# Antibody mutations against a putative pre-16S rRNA nuclease

The binder, an antibody Fv, covers a loop and its flanking strands on a putative pre-16S rRNA nuclease from Gammaproteobacteria, reaching the N-terminus and nearby helices.

Target: MSGTYLGFDYGDQRTGVAVGDDITGQARALTTIATGDWAALDRLLQQWRPAALIVGLPLDEDGNEQRITHAARAFAQDLRARQSAPVHEADERYSSRAADDVLRNARASGQMTRRVRKGDRDSHAAQVILAQWLGGA

Starting antibody: VH: EVQLVQSGAEVKKPGSSVKVSCKASGGTFRNLVISWVRQAPGQGLEWMGVITPILGNTNYAQKFQGRVTITADESTSTAYMELSSLRSEDTAVYYCARKDFGGTWYQYWGQGTLVTVSS VL: NFMLTQPHSVSESPGKTVTISCTRSSGSIGSNKVQWYQQRPGSAPTTVIYEDNKRPSGVPDRFSGSIDSSSNSASLTISGLKTEDEADYYCQSREGRKGVEVFGGGTKLTVL

The predicted pose of the binder on its target:
Amino acid sequence: MSGTYLGFDYGDQRTGVAVGDDITGQARALTTIATGDWAALDRLLQQWRPAALIVGLPLDEDGNEQRITHAARAFAQDLRARQSAPVHEADERYSSRAADDVLRNARASGQMTRRVRKGDRDSHAAQVILAQWLGGA
Amino acid sequence: EVQLVQSGAEVKKPGSSVKVSCKASGGTFRNLVISWVRQAPGQGLEWMGVITPILGNTNYAQKFQGRVTITADESTSTAYMELSSLRSEDTAVYYCARKDFGGTWYQYWGQGTLVTVSS
Amino acid sequence: NFMLTQPHSVSESPGKTVTISCTRSSGSIGSNKVQWYQQRPGSAPTTVIYEDNKRPSGVPDRFSGSIDSSSNSASLTISGLKTEDEADYYCQSREGRKGVEVFGGGTKLTVL
Repeated sequence: MSGTYLGFDYGDQRTGVAVGDDITGQARALTTIATGDWAALDRLLQQWRPAALIVGLPLDEDGNEQRITHAARAFAQDLRARQSAPVHEADERYSSRAADDVLRNARASGQMTRRVRKGDRDSHAAQVILAQWLGGA
Repeated sequence: EVQLVQSGAEVKKPGSSVKVSCKASGGTFRNLVISWVRQAPGQGLEWMGVITPILGNTNYAQKFQGRVTITADESTSTAYMELSSLRSEDTAVYYCARKDFGGTWYQYWGQGTLVTVSS
Repeated sequence: NFMLTQPHSVSESPGKTVTISCTRSSGSIGSNKVQWYQQRPGSAPTTVIYEDNKRPSGVPDRFSGSIDSSSNSASLTISGLKTEDEADYYCQSREGRKGVEVFGGGTKLTVL
């Protein structure tokens, strides 16, 4: 099914958000919201009406769950409760390093001309999570 | 009335570029998906790439990566396909085709634009 | 990416039935929906079947589509052939969420 997708890089203080589509198979960084800001999240859900939501699972290097992993799963369950689109959980062990590479490439190519801000890494980590999920389907 | 109207035929020299336009009417342009498909004389349909104006995302067939650029201008409801470093093998009719975002098939096609590449 | 293979040409007499095959080279034919386009000489393609077996409004019910998982193929069947059915026919599908559209090589239908 063709549609729009939201990807999330959950963190204790901030949650990175990306948007993508299965028409092009591409994702882009969208924004970063304060973790727990459900009003902001509901506005994104209303605006984009995603066909599915993808939540990154921050596993450790060995693939084991950590406290933040459990918090990310709780966030995924909260999403399931608030709306009807499927919520998928995705391994994000490499997403932060890949997000730094995406930011460097975007600035080098002129795709991003402004200075890198604190939230840019979180939203670009979400972009990597979503892009990997679209590519692995 | 839903229509896709393409720019007119072009004759180009090898090594040059061509930019074909595709003006969409009917519906909300932002919500469309527009693909470009070409057809060499006597040959089949060959997909070149796609744009989603709502996201501004593109994807291109590997064969055309690096030579094709697809863009959209929401203010004029027009999509563009630019093909660079033209060769005689690029002689073809170039079609734009559209579907709604979330749809499965290209219901509407432009009339086609003949691009002839010759010295 | 996968390929969609069609016979180069088929022919049949008016009133008869023809089936055009579309075989997927890798991955399952059922993983994505298949479309069929008709193209008459000098004209842009038009859709005769979408989502495996559905007809757009205005397409006669003598056009039908099917999927055969065992041969990894889709088929377009045209019954009660008419001379106006003489055209090129293309199947089309896509590869998952990767954003790639794939057209079959096309089949020239001759109605003798």

Numbering is sequential along each chain. All structures, and all judgments of whether a mutation strengthens, weakens or maintains binding, are computed rather than measured. Each trial modifies the incumbent, the best design so far.

## Light-chain Gly96→Lys and Arg97→Val

These CDR-L3 mutations are predicted to be harmful. Light-chain Arg97 lies against target Asp22, Trp133, Leu134 and Ala137, whereas valine reaches only Gly135. Light-chain Lys96 finds no steady partner. Reduced coverage of the target's C-terminal region may explain the result, and the starting design stays.

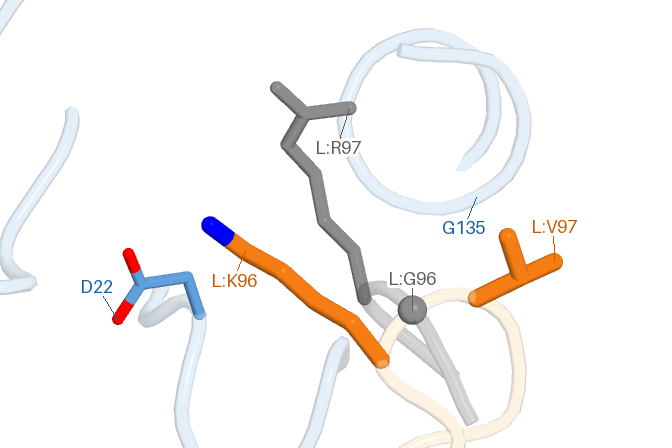
Light-chain Gly96→Lys and Arg97→Val near target Asp22 and Gly135, with old side chains gray, new ones orange and target residues blue. These views use one predicted model apiece and draw its polar contacts as dashes; some don't hold up in repeat predictions, and the text doesn't count them.

## Heavy-chain Leu55→Val and Phe101→Leu

The prediction for this pair is harmful. In CDR-H2, Val55 keeps leucine's backbone hydrogen bond to target Arg28 but loses Asp21 and Trp48. In CDR-H3, Phe101 rests on target Gly3, Thr4, Asp21 and Ile23, while leucine only grazes the surface. Both smaller side chains probably leave space unfilled.

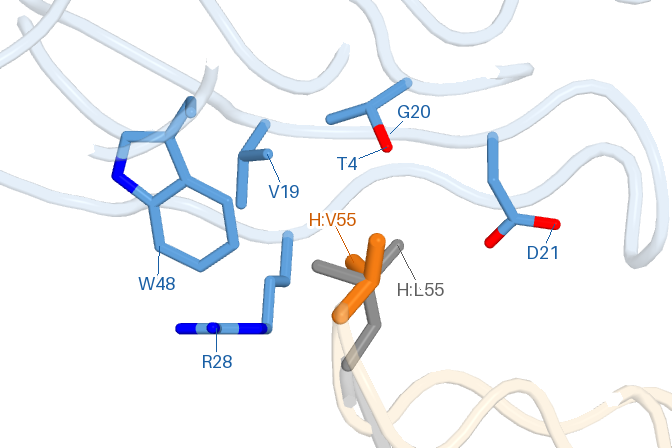
Heavy-chain Leu55→Val beside target Val19, Asp21, Arg28 and Trp48.

## Light-chain Gly96→Phe and Gly99→Ile

Together these are predicted to be very harmful. Both CDR-L3 glycines skim the target's Asp22–Gly25 stretch. The variant cannot be placed reliably, so its contacts are unknown; the loop may lack room for bulk or need glycine's flexibility.

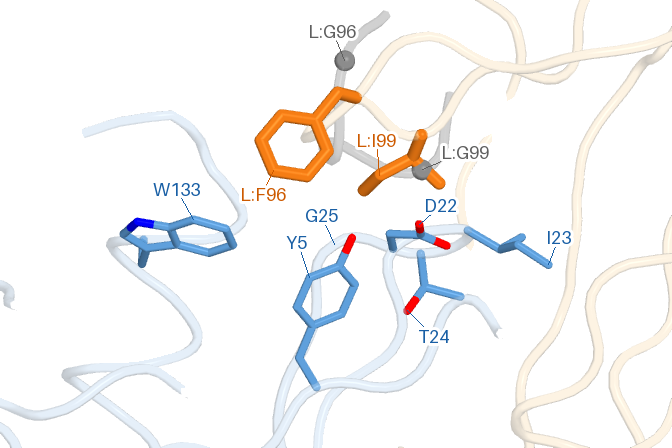
Light-chain Gly96→Phe and Gly99→Ile with target Asp22 through Gly25.

## Heavy-chain Phe101→Tyr, light-chain Arg97→Gly and Gly99→Asp

This combination is predicted to be strongly harmful. No dependable model of the complex emerges. Glycine removes the light-chain side chain that meets target Asp22 and Trp133, and the new aspartate might repel Asp22, but neither effect is isolated from the tyrosine.

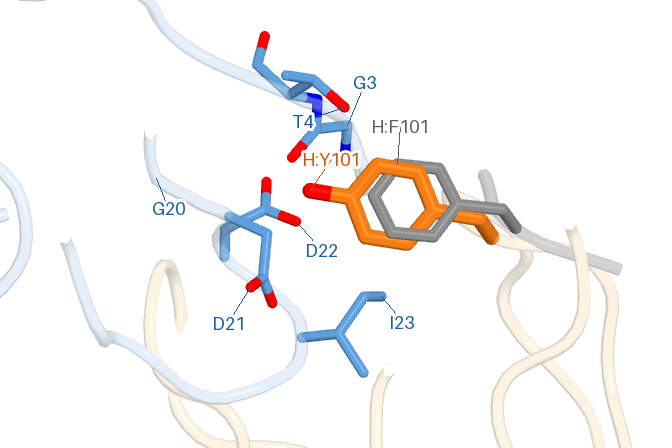
Heavy-chain Phe101→Tyr, overlaid on the incumbent's pose, near target Gly3, Thr4 and Ile23.

## Heavy-chain Phe101→Arg and light-chain Gly96→Tyr

A harmful effect is predicted. Heavy-chain Arg101 keeps target Ile23 and hydrogen-bonds to Thr4, but gives up the ring's contacts with Gly3 and Asp21. Light-chain Tyr96 adds a hydrogen bond to target Asp22, and light-chain Lys98 gains one to the backbone of target Gly135. These bonds, which compete with water, may not repay the lost packing.

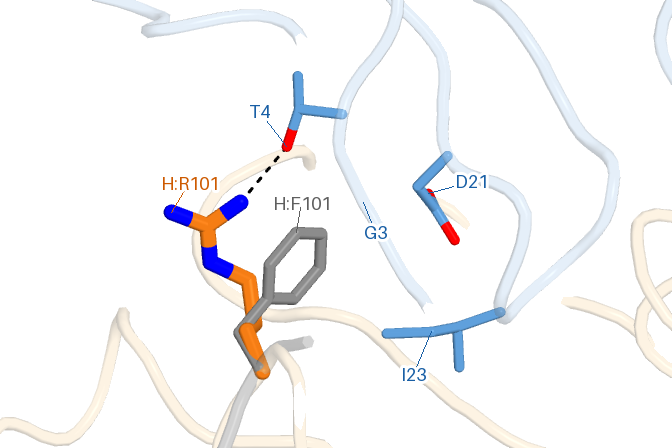
Heavy-chain Phe101→Arg among target Gly3, Thr4, Asp21 and Ile23.

## Heavy-chain Asn57→Glu, light-chain Gly96→Asn and Lys98→Leu

The three are predicted to be very harmful. Heavy-chain Asn57, in CDR-H2, hydrogen-bonds to target Asp21, while both light-chain positions only brush the target. Glutamate could bring like charges together, although the variant gives no trustworthy structure to check.

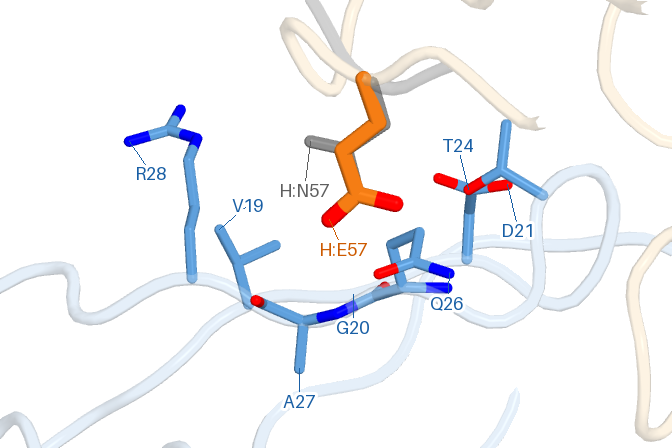
Heavy-chain Asn57→Glu, overlaid on the incumbent's pose, near target Asp21, Thr24 and Gln26.

## Heavy-chain Leu55→Phe, Asn59→Thr and Phe101→Tyr

This set is predicted to be harmful. Heavy-chain Thr59 adds hydrogen bonds to target Thr24 and Gln26, and heavy-chain Tyr101 to target Gly3 and Thr4. However, heavy-chain Phe55 loses target Gly20 and the backbone bond to Arg28. Its larger ring may displace CDR-H2 enough to outweigh those gains.

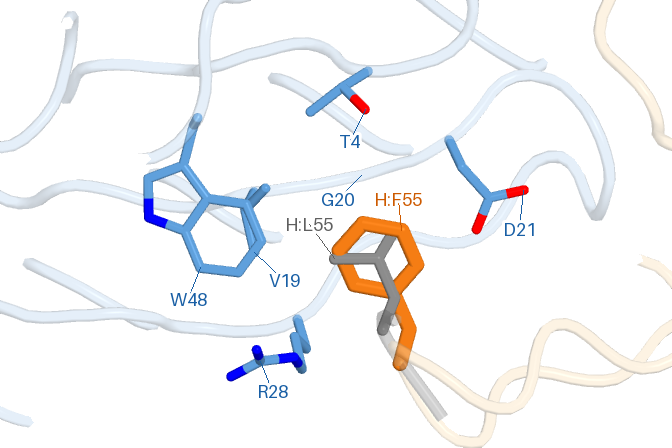
Heavy-chain Leu55→Phe beside target Gly20, Arg28 and Trp48.

## Heavy-chain Ile54→Pro and Asn57→Leu

These CDR-H2 mutations are predicted to be helpful, and both enter the incumbent. Heavy-chain Leu57 surrenders asparagine's hydrogen bond to target Asp21, retains Thr24 and Gln26, and adds Gly20, Ala27 and Arg28. Broader nonpolar packing across the strands plausibly pays for the lost bond. Heavy-chain position 54 has no steady contact before or after, though proline may stiffen the loop.

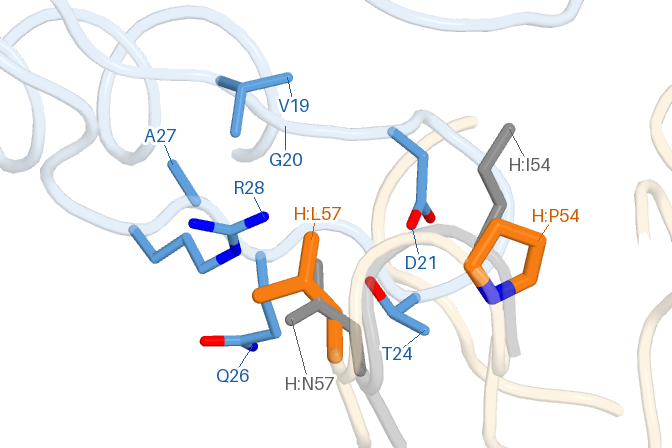
Heavy-chain Ile54→Pro and Asn57→Leu with target Gly20, Asp21 and Gln26 through Arg28.

## Heavy-chain Leu57→Asn and Gly102→Gln

Against the new incumbent, this pair is predicted to be very harmful. Heavy-chain Asn57 recovers its bond to target Asp21 but otherwise holds only Thr24. In CDR-H3, Gln102 bonds to the backbone of target Ser2, where glycine had just grazed Ile23. The result supports leucine's value, although glutamine may carry its own cost.

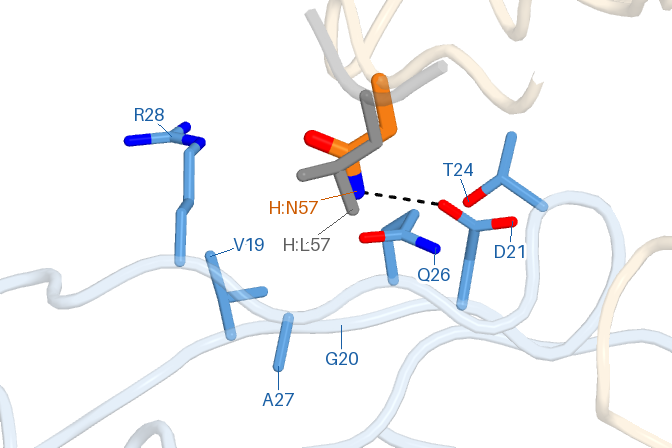
Heavy-chain Leu57→Asn near target Asp21, Thr24 and Gln26.

## Heavy-chain Thr52→Val and Lys99→Arg, light-chain Glu101→Gln

The predicted effect is harmful. In the incumbent, heavy-chain Thr52 hydrogen-bonds to target Asp21; valine, similarly shaped but without a hydroxyl, keeps only Ile23 and Thr24. Heavy-chain Arg99 gains target Ser2 and Ile23, light-chain Arg94 loses target Ile23, and light-chain Gln101 makes no steady contact. Depriving the target's aspartate of a partner is a plausible cost.

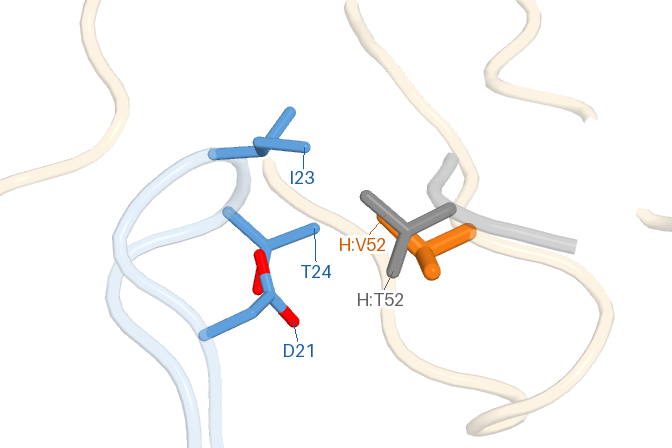
Heavy-chain Thr52→Val beside target Asp21, Ile23 and Thr24.

## Heavy-chain Asn59→Glu and Phe101→Met

These mutations are predicted to be harmful. Heavy-chain Glu59 still touches target Thr24 but lacks the incumbent's hydrogen bond to Gln26. Heavy-chain Met101 trades target Asp21 for Ser2, and may fit less snugly than a rigid ring. Either could be responsible.

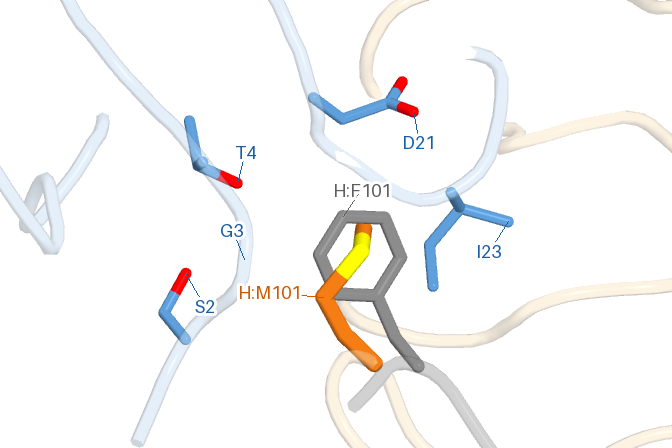
Heavy-chain Phe101→Met among target Ser2, Gly3, Asp21 and Ile23.

## Heavy-chain Val33→Glu and light-chain Arg97→Ile

The prediction here is strongly harmful. Heavy-chain Val33, in CDR-H1, sits against target Ile23, a nonpolar neighbor poorly suited to glutamate. Light-chain Ile97 removes a positive charge beside target Asp22. Both explanations are tentative, since the variant's placement is uncertain.

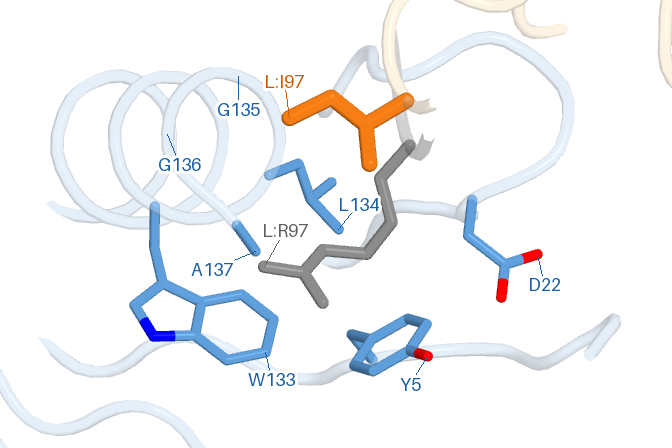
Light-chain Arg97→Ile with target Asp22, Trp133 and Leu134.

## Heavy-chain Pro53→Ile and Lys99→Arg, light-chain Glu101→Gln

This trio is predicted to be very helpful, and all three are carried forward. In CDR-H3, Lys99 scarcely reaches target Ile23, whereas arginine lies against it and hydrogen-bonds to Ser2, probably through its longer reach. Neither other position contacts the target steadily.

Heavy-chain Arg99 and light-chain Gln101 also appeared in the unsuccessful trial with heavy-chain Thr52→Val. The difference therefore lies in keeping heavy-chain Thr52, adding Ile53, or both. Replacing proline might let CDR-H2 settle differently.

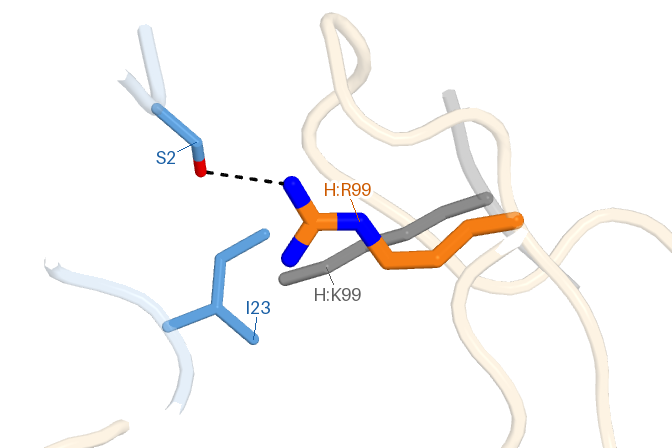
Heavy-chain Lys99→Arg beside target Ser2 and Ile23.

## Heavy-chain Leu55→Val and Phe101→Leu

Retried on this incumbent, the pair is again predicted to be harmful. Heavy-chain Val55 loses target Trp48, and heavy-chain Leu101 loses target Gly3 and Asp21, keeping only Ile23. The smaller side chains still appear to cover too little.

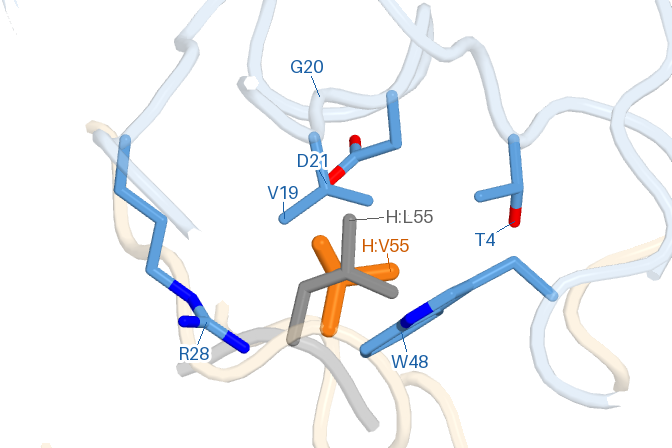
Heavy-chain Leu55→Val near target Val19, Gly20, Asp21 and Trp48.

## What the predictions favor

The best design carries heavy-chain Pro53→Ile, Ile54→Pro, Asn57→Leu and Lys99→Arg, plus light-chain Glu101→Gln. It is predicted to bind far better than the start.

Final antibody: VH: EVQLVQSGAEVKKPGSSVKVSCKASGGTFRNLVISWVRQAPGQGLEWMGVITIPLGLTNYAQKFQGRVTITADESTSTAYMELSSLRSEDTAVYYCARRDFGGTWYQYWGQGTLVTVSS VL: NFMLTQPHSVSESPGKTVTISCTRSSGSIGSNKVQWYQQRPGSAPTTVIYEDNKRPSGVPDRFSGSIDSSSNSASLTISGLKTEDEADYYCQSREGRKGVQVFGGGTKLTVL

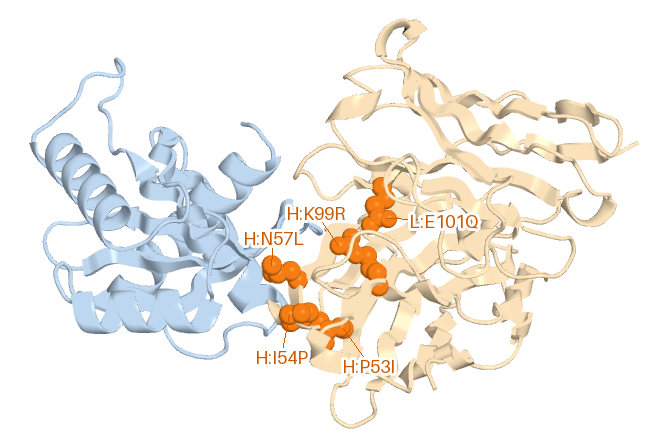
The final complex, target pale blue and binder pale orange, with mutated side chains as orange spheres.

The predictions favor enclosing the target's Asp21–Thr24 stretch with nonpolar side chains and selected hydrogen-bond donors. Heavy-chain Val33 and aromatic Phe101 cover target Ile23, heavy-chain Val50 meets target Thr24, and heavy-chain Leu55 and Leu57 span the strands. Heavy-chain Thr52, Asn59 and Arg99 supply bonds to target Asp21, Gln26 and Ser2, respectively. Light-chain Arg94 and Arg97 provide long, positive side chains around target Asp22.

The combinations tested argue against new acidic residues facing this loop, bulk at light-chain Gly96 and Gly99, resizing heavy-chain Leu55, and replacing heavy-chain Phe101 or light-chain Arg97, though no mutation was tested alone. Extra hydrogen bonds do not by themselves ensure better predicted binding.